# Designing a minibinder against a DUF523 domain-containing protein

The target is a DUF523 domain-containing protein from Bacillota.

Target sequence: MKNLLIVSHCILNNAAKVEQDEAELAEEYKIREELMQLILKKDVQLLQLPCPEFIMYGSQRWGHVKNQFQHPFYMEQCRKILEPVLLQLQEYAQHVEKFHVLGIVSVEGSPNCGYHLTCEGEWKGEIGTDEKRIQDIQKSLKMTENPGVYMEVLEKELQKRNMKIPIVTMKEAVQLLNN

Starting binder sequence: GRRERTARLLLELARRLREVPDDASAEEVAARIDEAIEALRAEDPDSDVAANVSGFVTRSRRFFEDLPPSEAEFLRSVADYMEGLALSLLLDIR

The predicted pose of the binder on its target:
């Protein structure tokens, strides 16, 4: 029996993370390091989710909010890059005596890879150049208890295929591997 | 300052891109996008904003090569990207 964990790209490759406050990254990277050590120690195998943000925006990108990604062309990109991962997951699901998929690891707060928390605003449609509207949008930005766009697409594609794989935080993944 | 001016220019350029007619040729769309990128480079030559927009355009065109959107939908995606980048600059959330 091989145990598998599906991880967001930046869990494997933190060089791909969007630039953000170093203190916030330090805490996230501490948990990431603990998880990676457990993965090696417990002989857990990995399957990576490609990063749609890196593919579309490159390494020179800024922090974004969920609303920026809620459009059909981006969501179709997400679906396309997930297809090879979904095909592999279907094969593992057909051989449960050989393979046990433990879960999919989210990056909480990410507008794409968060599952319980994302950054959102009251931004609908065009921002435009109206100063009042820009100020109102800026004031509305907050962390919300909603999945990121990429996780919404992934969850929908899993449901279409009748695959029930838990989506967990890095902390929850650490707890899972310590049991 | 320069960051704020660049962000506001991104918003204005995004607005202009959305006004391009839905039946615009691919050549006109490319020219309008190039004009926007050059305006961004001229506003703040020391920032990477123009390069970011240019990179987004190149990567998006390549990614959708097999099933491309209409030129109008592509312009809207570029405008959406520019607005998001502007918001990030105004919020200092990088």
């Amino acid at each position: 029996m091989k145990n598998l964990l599906i991880v967001s790209h930046c869990i494997l490759n933190n060089a791909a993370k969007v630039e953000q406050d170093e203190a916030e990254l330090a805490e996230e990277y501490k948990i990431r390091e603990e998880l990676m050590q457990l993965i090696l120690k417990k002989d857990v195998q990995l399957l990576q989710l490609p990063c749609p943000e890196f593919i579309m925006y490159g390494s020179q990108r800024w922090g974004h909010v969920k609303n920026q990604f809620q459009h059909p062309f981006y969501m179709e990109q997400c679906r396309k890059i997930l297809e090879p991962v979904l095909l592999q997951l279907q094969e593992y699901a057909q051989h449960v005596e050989k393979f046990h998929v433990l879960g999919i690891v989210s990056v909480e707060g990410s507008p794409n890879c968060g599952y319980h928390l994302t950054c959102e605003g009251e931004w609908k449609g065009e921002i435009g150049t109206d100063e009042k509207r820009i100020q109102d949008i800026q004031k509305s930005l907050k962390m919300t208890e909603n999945p990121g766009v990429y996780m919404e697409v992934l969850e929908k594609e899993l449901q279409k295929r009748n695959m029930k794989i838990p989506i967990v935080t890095m902390k929850e993944a650490v707890q899972l591997l310590n049991n | 300052g320069r960051r704020e001016r660049t962000a506001r220019l991104l918003l204005e350029l995004a607005r202009r891109l959305r006004e391009v007619p839905d039946d615009a040729s691919a050549e006109e769309v490319a020219a309008r996008i190039d004009e926007a990128i050059e305006a961004l480079r001229a506003e703040d030559p020391d920032s990477d904003v123009a390069a970011n927009v240019s990179g987004f355009v190149t990567r998006s065109r390549r990614f959708f090569e097999d099933l491309p959107p209409s030129e109008a939908e592509f312009l809207r995606s570029v405008a959406d990207y520019m607005e998001g980048l502007a918001l990030s600059l105004l919020l200092d959330i990088r």

All structures and outcomes described here come from a structural model, so they are plausible predictions that no measurement has verified.

## Round 1: E83D/L85Q

In binder helix 4, E83 rests on target E126 and I127 and hydrogen-bonds to the backbone of I127 and G128, while L85 touches target W62. What happens with a shorter acid at 83 and a polar amide at 85?

Prediction: The pair is beneficial and is kept. D83 retains its packing and backbone bond with target I127, and Q85 still meets W62. Binder Y81 gains contact with target W62 and a bond to the Q60 backbone, while binder R18 loses its salt bridge to E126. A better seated Y81 may explain the gain, but neither change can be credited alone.

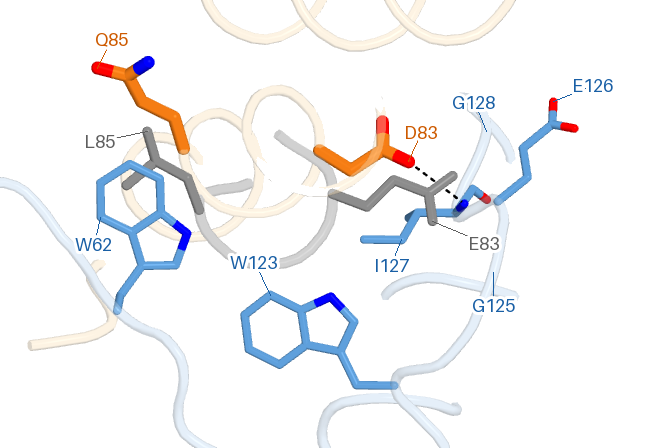
E83D/L85Q near target W62 and E126 to G128, with old side chains gray, new ones orange and target residues blue. These views use one predicted model apiece and draw its polar contacts as dashes; the discussion ignores those that don't recur across predictions.

## Round 2: P69L

Binder P69 lies in the loop between helices 3 and 4, against target F73. Does leucine make a better partner for that ring?

Prediction: The change is deleterious, and P69 stays. The model cannot place this variant reliably. Proline's rigidity may help shape the loop.

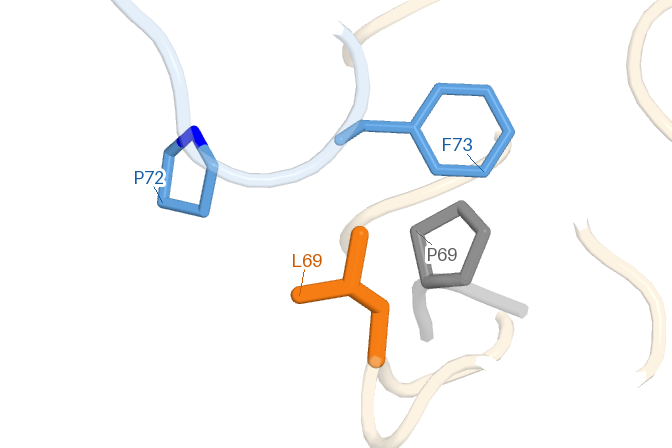
P69L beside target P72 and F73.

## Round 3: Y81D

Y81, in binder helix 4, contacts target Y57 and W62 and bonds to the Q60 backbone. Can aspartate take its place?

Prediction: Aspartate strongly destabilizes the complex and is dropped. No dependable arrangement emerges, probably because a short acid can neither cover the aromatic rings nor reach the backbone as tyrosine does.

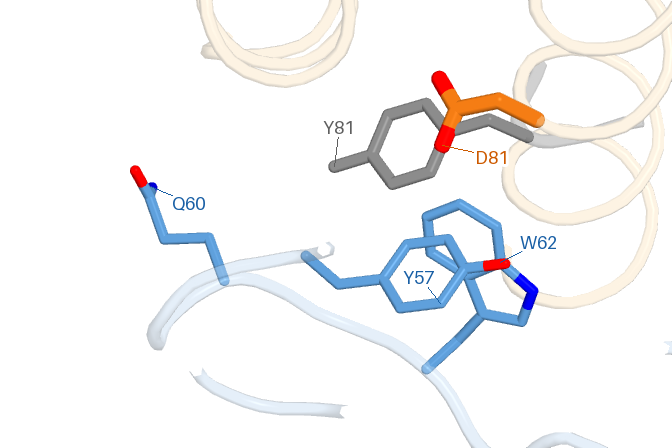
Y81D with target Y57, Q60 and W62.

## Round 4: L67K

Binder loop residue L67 leans on target F73 and E76. How does a positively charged lysine fare here?

Prediction: It is strongly deleterious, so the best design so far stands. The binder's placement becomes uncertain. Although target E76 offers an opposite charge, this site may tolerate a positive side chain poorly.

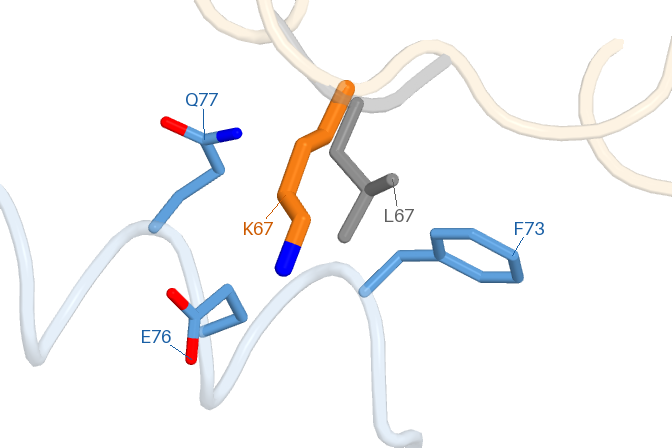
L67K, overlaid on the earlier design's pose, near target F73, E76 and Q77.

## Round 5: F63D

From binder helix 3, F63 nestles among target I55, M56, Y74 and Q77. What follows when its ring gives way to aspartate?

Prediction: The complex is greatly destabilized, and F63 is retained. The model settles on no clear binding mode. The change likely empties a largely nonpolar pocket and brings a charge that is costly to bury.

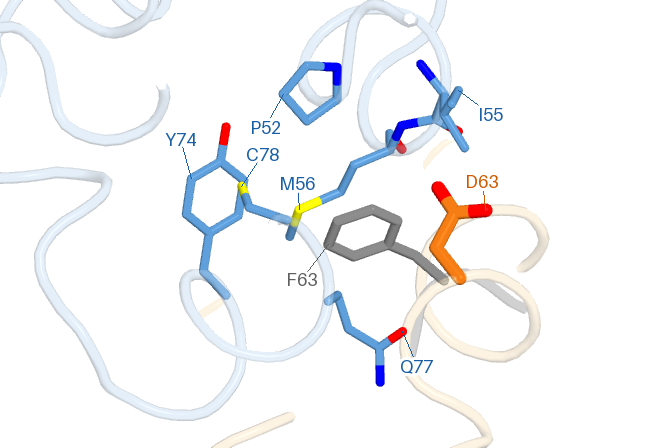
F63D, overlaid on the earlier design's pose, among target I55, M56, Y74 and Q77.

## Round 6: L11N

L11, in binder helix 1, lies along target loop residues I127, G128 and T129. Does a small polar asparagine suit this loop?

Prediction: The change is highly deleterious and is discarded. Its contacts cannot be assigned with confidence. Asparagine may give up leucine's packing while lacking the reach to form useful hydrogen bonds.

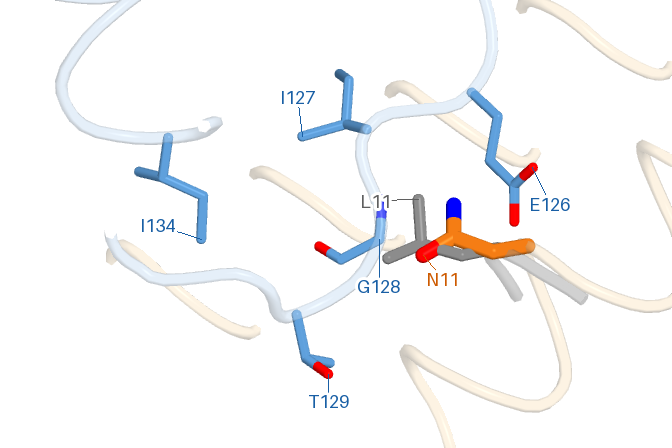
L11N beside target I127, G128 and T129.

## Round 7: P68I

Binder loop residue P68 only grazes target F73. What does a branched isoleucine do in its place?

Prediction: Isoleucine sharply destabilizes the complex, so P68 remains. There is no trustworthy pose, and so slight an original contact does not explain the loss. Proline may be holding the loop in shape.

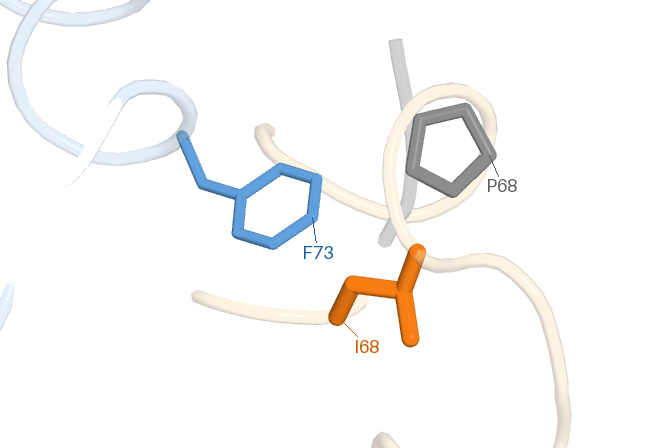
P68I next to target F73.

## Round 8: R59F

R59, in binder helix 3, runs along target M56, Y57 and G58. Is phenylalanine a match for this partly hydrophobic stretch?

Prediction: The swap is strongly deleterious and is not kept. The variant has no well-defined position on the target. In the starting design R59 also hydrogen-bonds to the target backbone here, which suggests a need for a flexible side chain with a polar tip.

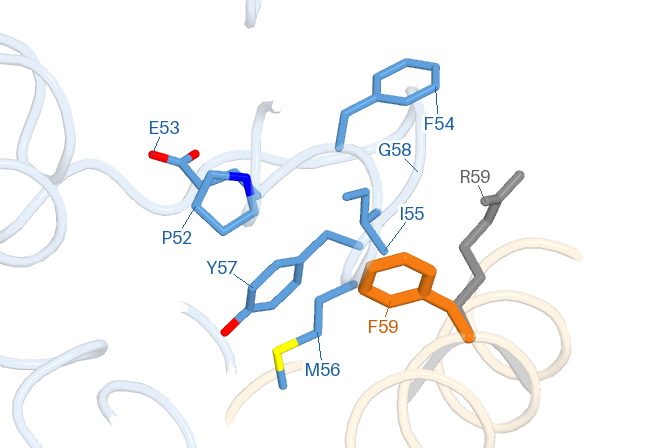
R59F, overlaid on the earlier design's pose, near target M56, Y57 and G58.

## Round 9: L67A

Binder L67 touches target F73 and E76 from the loop. Is a small, uncharged alanine enough?

Prediction: Alanine greatly destabilizes the complex and is set aside. The model is unsure where the binder sits. A methyl group is probably too short to reach the target, so size seems to matter here as well as charge.

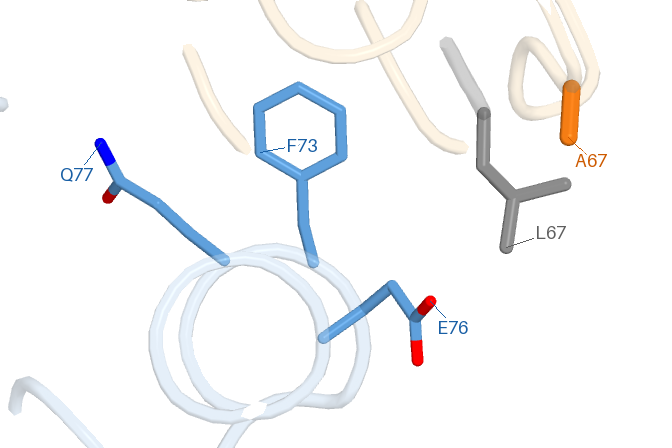
L67A with target F73, E76 and Q77.

## Round 10: L11R

Back in helix 1, binder L11 contacts target I127, G128 and T129. What comes of a long, positively charged arginine?

Prediction: Arginine stabilizes the complex and joins the best design so far. R11 lies against target I127 and T129, bonds to the backbone of G128 and D130, and forms a salt bridge with E131. Binder D80 gains contact with target G125, while binder S88 leaves W62. Unlike asparagine, arginine seems long enough to preserve packing and also reach polar partners.

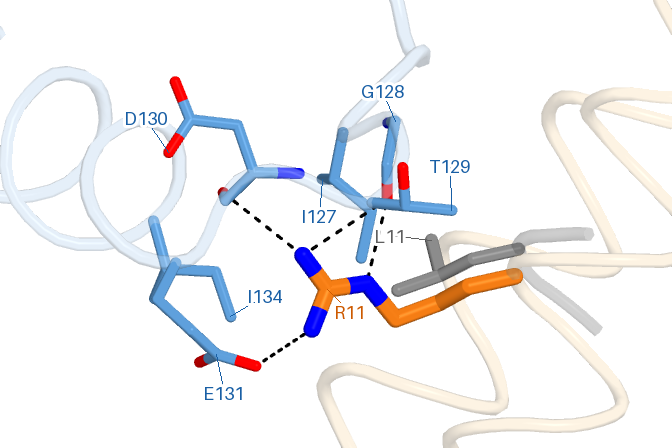
L11R along target I127 to E131.

## Round 11: S77F

S77, in binder helix 4, makes no lasting contact with the target. What is the effect of a bulky phenylalanine here?

Prediction: The effect is beneficial, and F77 is carried forward. The ring reaches target M56 and H71. Binder S60 also meets M56, and binder S88 returns to target W62. Phenylalanine probably fills a space that serine leaves open, extending the hydrophobic interface.

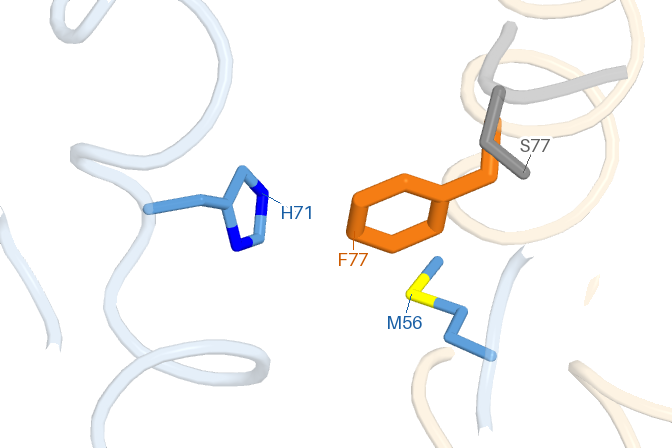
S77F with target M56 and H71.

## Round 12: D83Y/R94N

In helix 4, binder D83 touches target I127 and bonds to its backbone. The binder's terminal R94 contacts target E19 and Q20 and shares a backbone hydrogen bond with G63. How do tyrosine and asparagine compare?

Prediction: Together they are deleterious, and neither is kept. Y83 spreads over target G125, E126 and I127 without the backbone bond. N94 stays on target E19 and Q20, bonding to the backbone of E19 instead of G63. Binder D48 and L90 gain contacts, while R59, S60 and F63 lose some. The missing I127 bond or a looser helix 3 may be responsible, but the two changes cannot be separated.

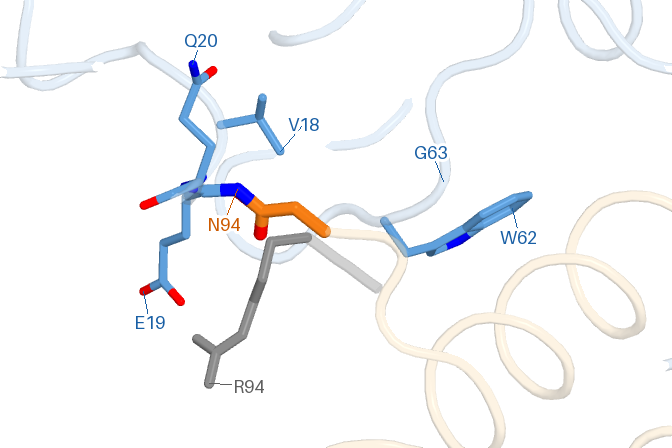
R94N near target E19, Q20 and G63.

## Round 13: R18L

R18, in binder helix 1, rests against target E126. Can leucine do the same job?

Prediction: Leucine strongly destabilizes the complex, so R18 stays. L18 has no consistent partner, binder D80 loses target G125, and binder D83 loses its bond to the I127 backbone. Arginine's length and charge may steady this whole target loop against the binder.

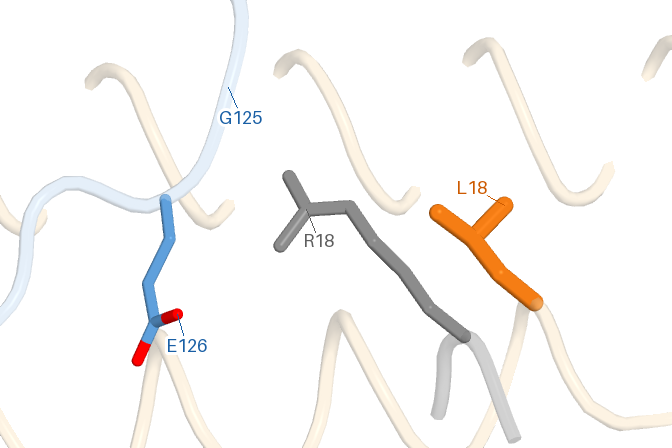
R18L beside target G125 and E126.

## Round 14: F64Y

F64, in binder helix 3, sits among target M56, F73, Y74 and Q77. What does adding a hydroxyl to its ring do?

Prediction: The addition is deleterious, and F64 is retained. Y64 bonds to the backbone of target F73 and Y74 but no longer packs against Y74. Binder D48, F77 and L87 gain contacts, while binder N52, R59 and S60 lose theirs with target Q60, G58 and M56, respectively. Accommodating the hydroxyl may shift helix 3 at a cost the new bonds do not repay.

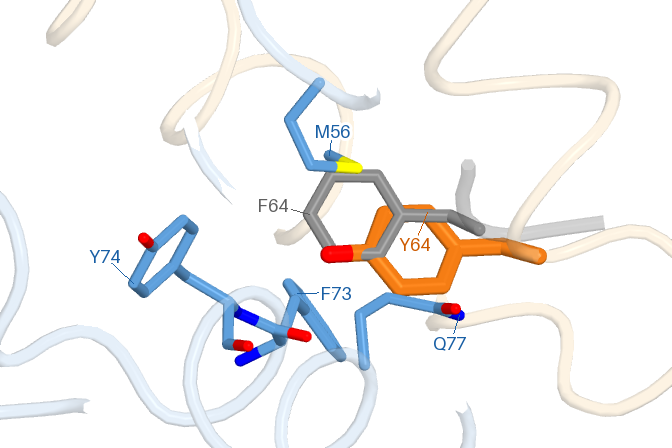
F64Y among target M56, F73, Y74 and Q77.

## Round 15: L67Q

In the best design so far, binder loop residue L67 touches target E76. How does a polar but uncharged glutamine fare?

Prediction: Glutamine stabilizes the complex and is kept. Q67 lies against target K80, while binder L87 loses contact with target I127. Glutamine may offer the reach alanine lacks without lysine's positive charge near K80, although those two were tried in an earlier design.

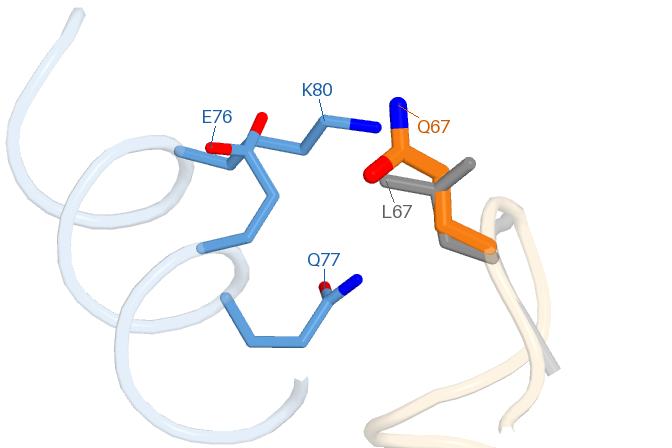
L67Q with target E76, Q77 and K80.

## The resulting design: L11R/L67Q/S77F/E83D/L85Q

The best design overall is predicted to form a far more favorable complex than the starting binder, and its interface is modelled with confidence.

Final binder sequence: GRRERTARLLRELARRLREVPDDASAEEVAARIDEAIEALRAEDPDSDVAANVSGFVTRSRRFFEDQPPSEAEFLRFVADYMDGQALSLLLDIR

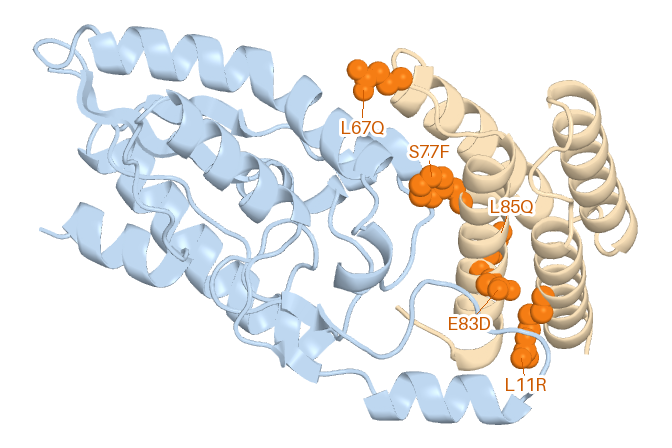
The whole final complex, with the target pale blue, the binder pale orange and side chains that differ from the start as orange spheres.

## What this target wants from a binder

The predictions favor an aromatic core, with binder F56, F63, F64 and F77 gathered around target M56. Beside it, binder Y81 covers target Y57 and W62 and bonds to the Q60 backbone, while binder R59 bonds to the Y57 backbone.

Along the target loop from G125 to D130, they favor side chains that combine packing with polar chemistry. Binder R11 reaches the target backbone and nearby E131, R18 meets target E126, and D83 bonds to the backbone of target I127, though its benefit is seen only together with Q85. In the binder's own loop, they favor prolines at 68 and 69 and an uncharged side chain with some reach at 67, where glutamine does best.

The predictions argue against acids at binder positions 63 and 81, asparagine at 11, alanine or lysine at 67, and hydrophobic replacements for R18 or R59. They also prefer phenylalanine to tyrosine at 64, a reminder that added hydrogen bonds need not improve an interface.